Redesigning a minibinder for a HicA-family toxin

The target is a HicA-family toxin, part of a toxin-antitoxin system from Bifidobacteriaceae.

Target sequence: MQCLFTELINRHILICVKRKELEKKLNQLARSTNRQITWSEGGNHSKVCIGELATTVPRHNEINELTARSIIRYFERNLQA

The starting design is an 89-residue minibinder: MSIEDLIDLLMIAVDSGDYTQARRLIKQLRRKVPKSYPEAYRLLSKMQALVDKLVRFAQAGSESEESQEIEEAKVMTILQLLMEIESLQ

Computed backbone of the complex, before any changes:
Amino acid sequence: MQCLFTELINRHILICVKRKELEKKLNQLARSTNRQITWSEGGNHSKVCIGELATTVPRHNEINELTARSIIRYFERNLQA
Amino acid sequence: MSIEDLIDLLMIAVDSGDYTQARRLIKQLRRKVPKSYPEAYRLLSKMQALVDKLVRFAQAGSESEESQEIEEAKVMTILQLLMEIESLQ
Repeated sequence: MQCLFTELINRHILICVKRKELEKKLNQLARSTNRQITWSEGGNHSKVCIGELATTVPRHNEINELTARSIIRYFERNLQA
Repeated sequence: MSIEDLIDLLMIAVDSGDYTQARRLIKQLRRKVPKSYPEAYRLLSKMQALVDKLVRFAQAGSESEESQEIEEAKVMTILQLLMEIESLQ
């Protein structure tokens, strides 16, 4: 029952990236696609907008690697104009 | 919205604690996943049940450390289910 769960914990779920590194990558993506980037802050999470696309970013100094990857992929996939 | 977009947004919503949004995204995913993928529906149903419990727990406001560990295990399970669904794509 927990073997798959344990393997994922050992490989990916415990790995985090710094929020500043995610912000740096999103800034680079906005520049490379010639779009504006803005941030707004809420109680439990932030919102980042690049052009007309927006998503949520957790308000922790360290962000789960899978979540950071999802944020980047969402913007990369949808900013290709 | 593509299935890939929905999977990524669902990962973000769950990890951000926005379980109401996660519940909405699961419903959208169920409508978009082809009927020929019954394993995906099974995984989404498991995920929906866990997210529904997280919504009720958040509304109840319980904050014991033991309760939080149980809820975090549900989040971890949801993340695993999302990775499995992604691998089917």

The site centres on a target helix carrying L66, T67, S70, Y74 and the positively charged R69, R73 and R77. Nearby lie a strand with T55 and T56, loop residues H45 and P58, and another helix with I9 and I13. The binder meets this surface with helices 1 and 4.

All structures and effects on binding come from a computer model's assessment of the interface, not from experiments. Each variant is compared with the parent sequence, the best design up to that point. Changes always refer to binder residues.

1. With M11→S/D15→H, the modelled interface deteriorates sharply. In helix 1, M11 rests against target L66 and S70, and D15 hydrogen-bonds to target T67. The binder now adopts another pose, where S11 only grazes target H45 and T56, and H15 contacts T56, P58 and T67. These new contacts may not replace methionine's hydrophobic packing.

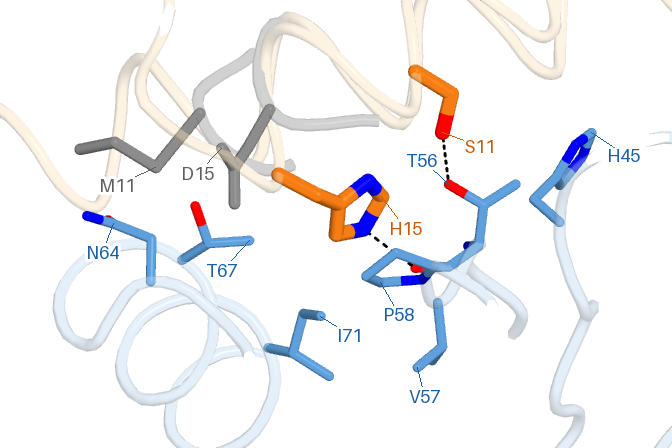
M11→S/D15→H near target H45, T56, P58 and T67, with old side chains gray, new ones orange and target residues blue. Each close-up shows one of several predicted models, with close polar atoms joined by dashes; the text follows the consensus of the predictions, so the two can differ.

2. D15→W/S16→F is far less likely to bind, by the model, which cannot place the binder reliably. The parent's small side chains meet target T67 and H45, and two aromatic replacements may crowd that space.

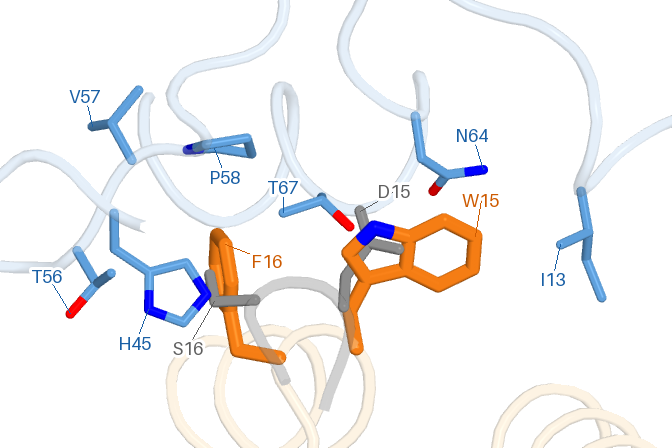
D15→W/S16→F beside target H45, P58 and T67.

3. For D15→N/E86→A, the modelled interface deteriorates. N15 keeps the hydrogen bond to target T67, but alanine in helix 4 gives up the salt bridge to target R73. That loss is a plausible cause, even though binder E4 gains a bridge to target R77.

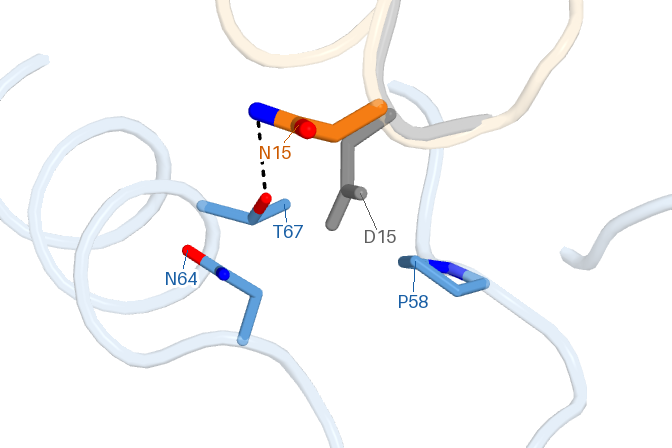
D15→N beside target P58, N64 and T67.

4. M11→L/I12→Y makes binding much less likely, by the model. I12 originally nestles among target T56, S70 and I71. In the variant's different pose, Y12 lies against target H60, and L11 leaves L66 and S70 for H45, T56 and P58. Tyrosine may be too large for isoleucine's place.

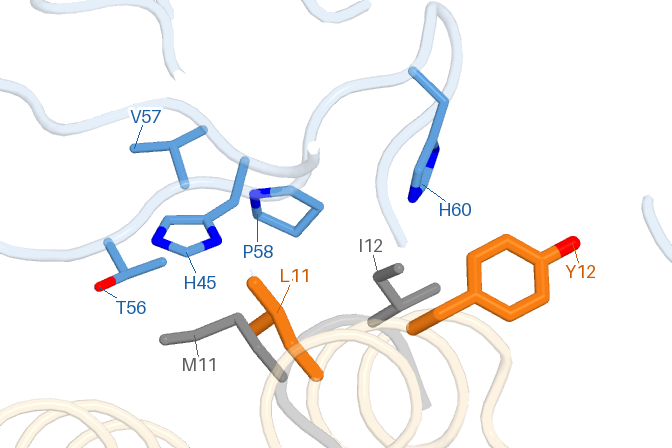
M11→L/I12→Y near target H45, T56, P58 and H60, with parent and variant superimposed.

5. E4→Y/D8→L brings a large deterioration in the modelled interface. D8, in helix 1, hydrogen-bonds to target S70 and forms salt bridges with R73 and R77; leucine can only lean against this patch. Y4 adds a hydrogen bond to R73, but the pose shifts and binder E86 loses its bridge to that arginine. Greater bulk seems a poor trade for negative charge.

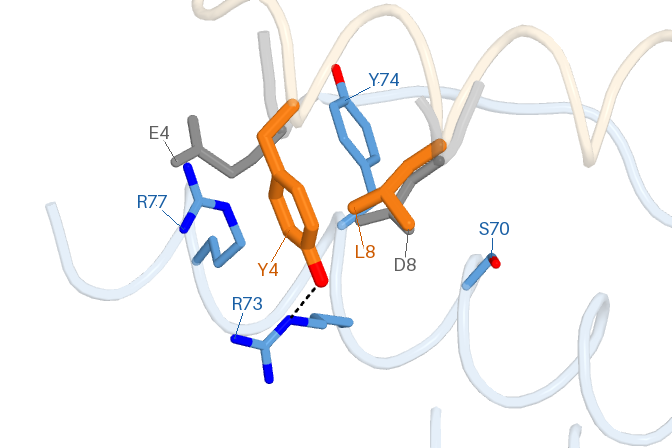
E4→Y/D8→L beside target S70, R73, Y74 and R77.

6. By the model, D8→F/A73→V is far less likely to bind, and no dependable pose emerges. Binder A73, in helix 4, has no lasting contact with the target, so suspicion falls on losing D8's polar bonds.

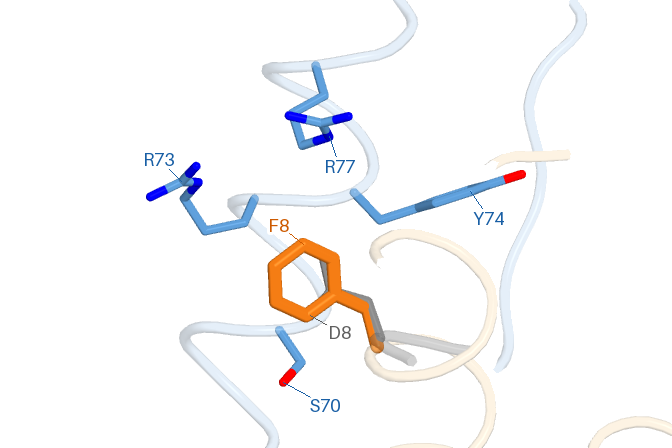
D8→F beside target S70, R73, Y74 and R77.

7. The modelled interface deteriorates greatly with D5→N/L9→Q, leaving the binder's placement uncertain. In the parent, both helix 1 residues touch target Y74, and D5 also makes a salt bridge with R77 and a hydrogen bond with N78. The variant removes a charge and makes a hydrophobic contact polar; either could be responsible.

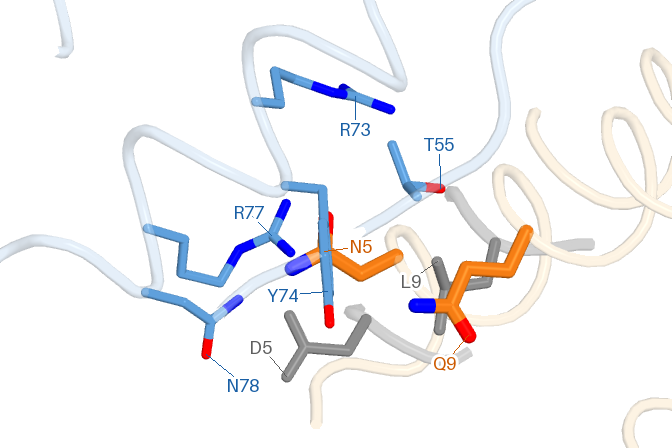
D5→N/L9→Q overlaid on the parent's pose, near target Y74, R77 and N78.

8. With S16→V/M76→L, the modelled interface improves. V16 keeps serine's contact with target H45 and also reaches P58, whose nonpolar ring suits a small hydrophobic partner. In helix 4, L76 touches target I13 as methionine did. The extra contact may explain the gain, though neither change is tested alone. This variant becomes the parent sequence.

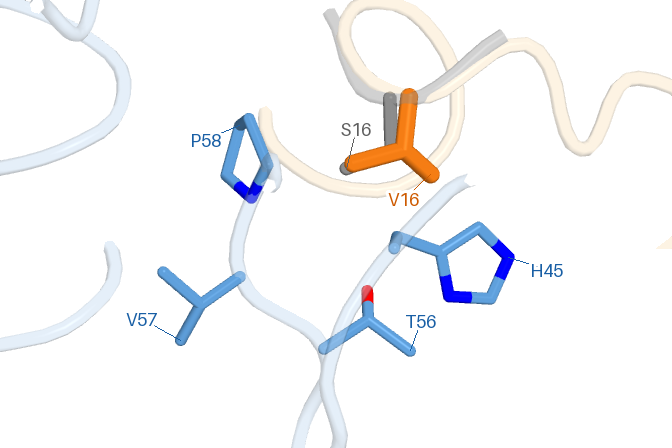
S16→V beside target H45, T56, V57 and P58.

9. R23→Q/E65→D leaves the modelled interface essentially unchanged. These positions, in helices 2 and 4, make no consistent target contact before or after. Binder Q80 loses touch with target I9 at no evident cost, and the parent sequence is retained.

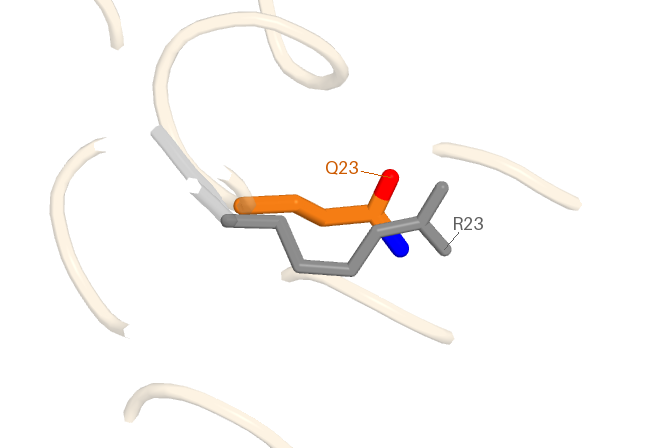
R23→Q, with no target residue close enough to be drawn.

10. S2→R/S87→T is less likely to bind, by the model. S2, in a loop, only brushes target R77; arginine gains a hydrogen bond to N78 but brings positive charge close to R77. In helix 4, T87 loses serine's contact with target F5, and M83 parts from target L66. Repulsion and lost packing may both contribute.

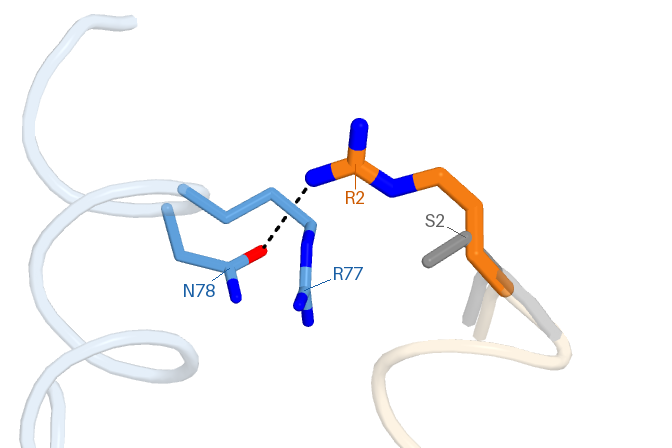
S2→R beside target R77 and N78.

11. I12→K/E86→H causes a steep deterioration in the modelled interface, with no trustworthy pose. Lysine puts a charge where isoleucine fits against target T56, S70 and I71. Histidine removes the acid that, in this parent, pairs with both target R69 and R73. Either could be costly.

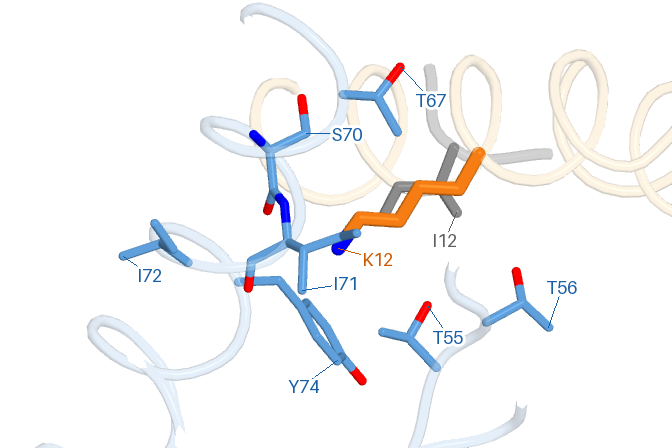
I12→K overlaid on the parent's pose, near target T56, S70 and I71.

12. S2→A/L79→M is more likely to bind, by the model. A2 gives up a faint contact with target R77, while M79, in helix 4, touches target I13 just as leucine did. Flexible methionine may fit better, but the contacts do not explain the gain. Both changes pass into the parent sequence.

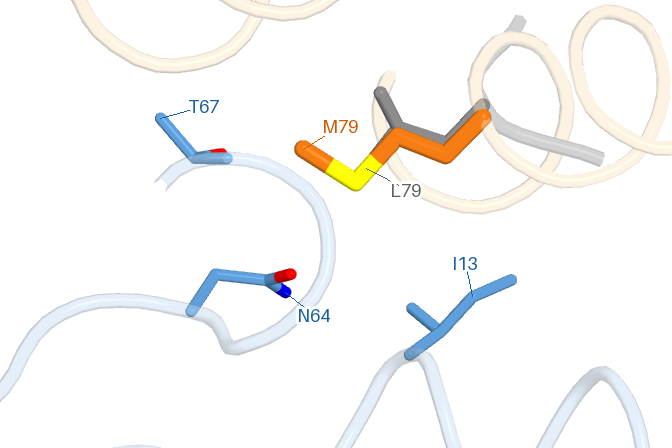
L79→M beside target I13, N64 and T67.

13. With M11→L/I78→A, the modelled interface deteriorates severely. L11 loses target L66 and scarcely reaches S70, suggesting that methionine's long, unbranched shape matters. Binder M79 picks up L66, but D8 loses its packing against target R73. Position 78, in helix 4, has no persistent target contact, although shrinking it could loosen the binder's own fold.

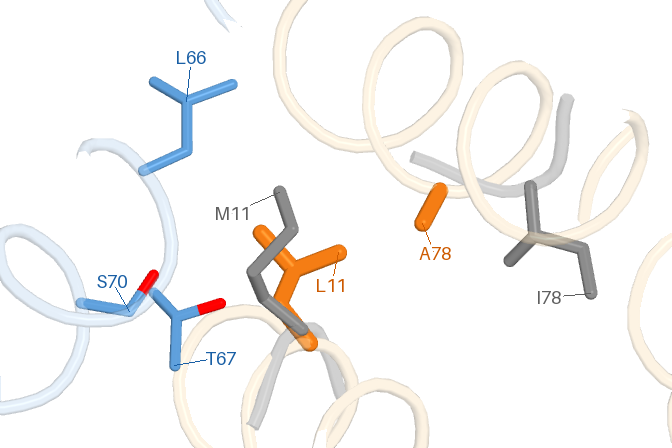
M11→L/I78→A near target L66, T67 and S70.

14. M79→L/E84→Q lowers the likelihood of binding, by the model. Either residue at 79 touches target I13, and neither at 84 holds a target contact. Together with variant 12, this suggests that methionine is preferred at 79, although the charge lost at 84 could also matter.

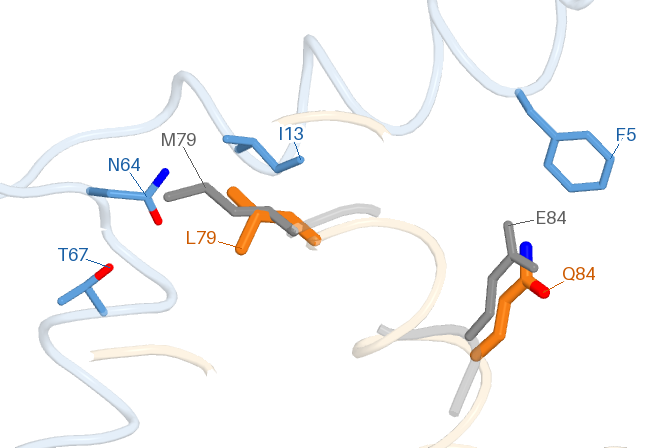
M79→L/E84→Q near target F5, I13, N64 and T67.

15. The modelled interface deteriorates heavily with L9→Y/E86→R. Y9 keeps leucine's contact with target Y74 and adds hydrogen bonds to it and to the backbone of target A54. R86, however, replaces salt bridges to target R69 and R73 with a like charge beside R73. The charge reversal probably dominates, leaving tyrosine's own effect unknown.

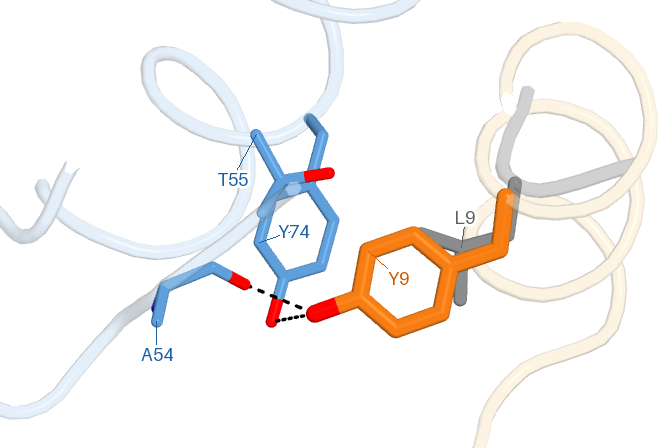
L9→Y beside target A54, T55 and Y74.

16. By the model, D8→F/L76→E is much less likely to bind. F8 lies against target S70, R73, Y74 and R77 without aspartate's polar bonds, and E76 abandons the hydrophobic contact with target I13. The pose moves, and binder E86 loses both salt bridges. Each change appears mismatched to the surface it faces.

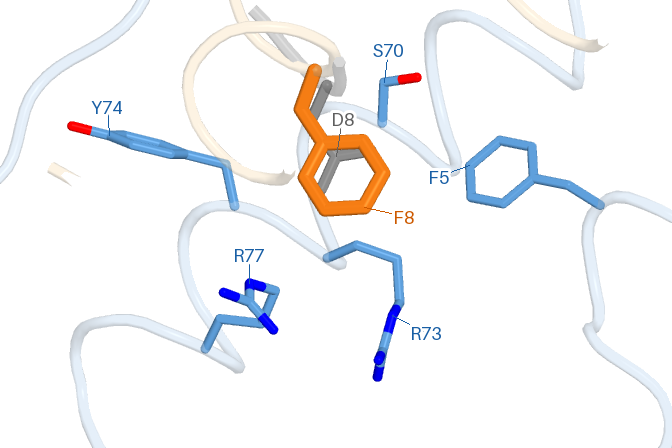
D8→F beside target S70, R73, Y74 and R77.

17. D5→L/M11→F produces a major deterioration in the modelled interface, and the pose is unresolved. Leucine cannot reproduce D5's bonds to target R77 and N78, while a rigid ring may fit poorly where M11 meets target L66 and S70.

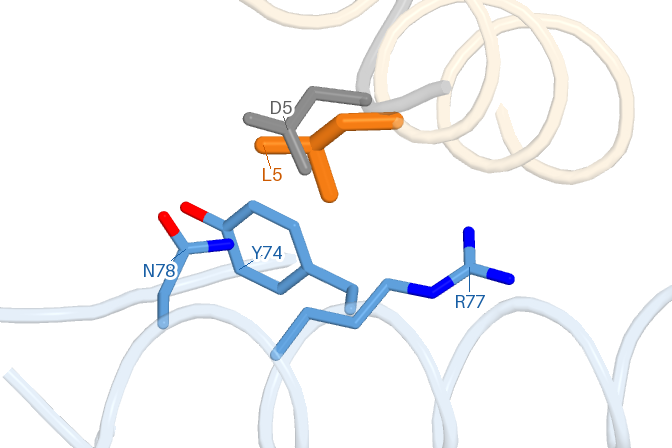
D5→L beside target Y74, R77 and N78.

18. With M11→D/V16→R, binding is far less likely by the model, which finds no convincing placement. Both changes put charge at nonpolar contacts, position 11 against target L66 and position 16 against target P58. Burying those charges would probably be unfavorable.

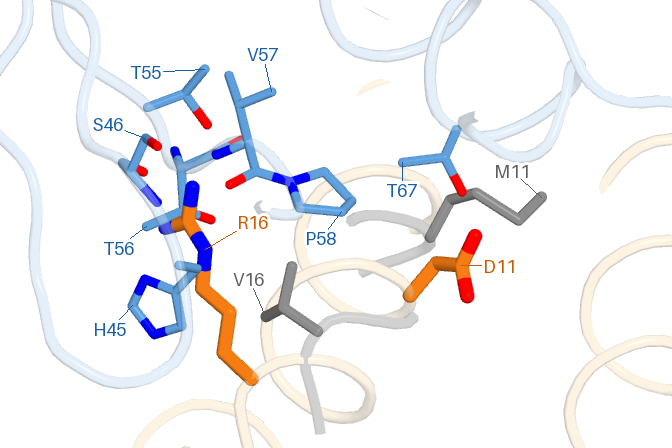
M11→D/V16→R overlaid on the parent's pose, near target H45, P58 and T67.

The best design overall is variant 12, carrying S2→A/S16→V/M76→L/L79→M. Its modelled interface is greatly improved over the start and is predicted with confidence.

Final sequence: MAIEDLIDLLMIAVDVGDYTQARRLIKQLRRKVPKSYPEAYRLLSKMQALVDKLVRFAQAGSESEESQEIEEAKVLTIMQLLMEIESLQ

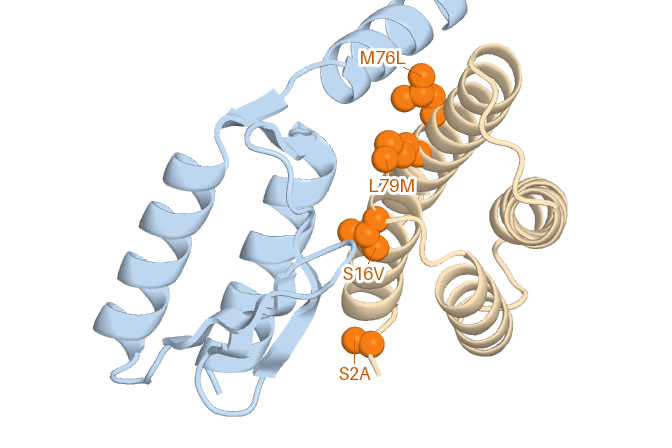
The final complex, with the target pale blue, the binder pale orange and side chains that differ from the start as orange spheres.

Because every variant pairs two changes, the preferences at single positions are inferences. The predictions favor acids facing the target's arginines: binder D5 at R77, D8 at R73 and R77, and E86 at R69 and R73. They also favor a small hydrogen-bonding residue, such as binder D15, at target T67.

Alongside these, the predictions favor well-fitted aliphatic side chains. In helix 1, L9 meets target Y74, M11 meets L66 and S70, I12 meets T56, S70 and I71, and V16 meets H45 and P58. In helix 4, L76 and M79 cover target I13, and M83 lies against I9, L66 and R69.

The predictions argue against removing those acids, placing positive charge near the arginines, putting charges into the hydrophobic contacts, or crowding helix 1 with aromatic rings. They also discourage replacing M11, since every variant that does so fares far worse, even with leucine.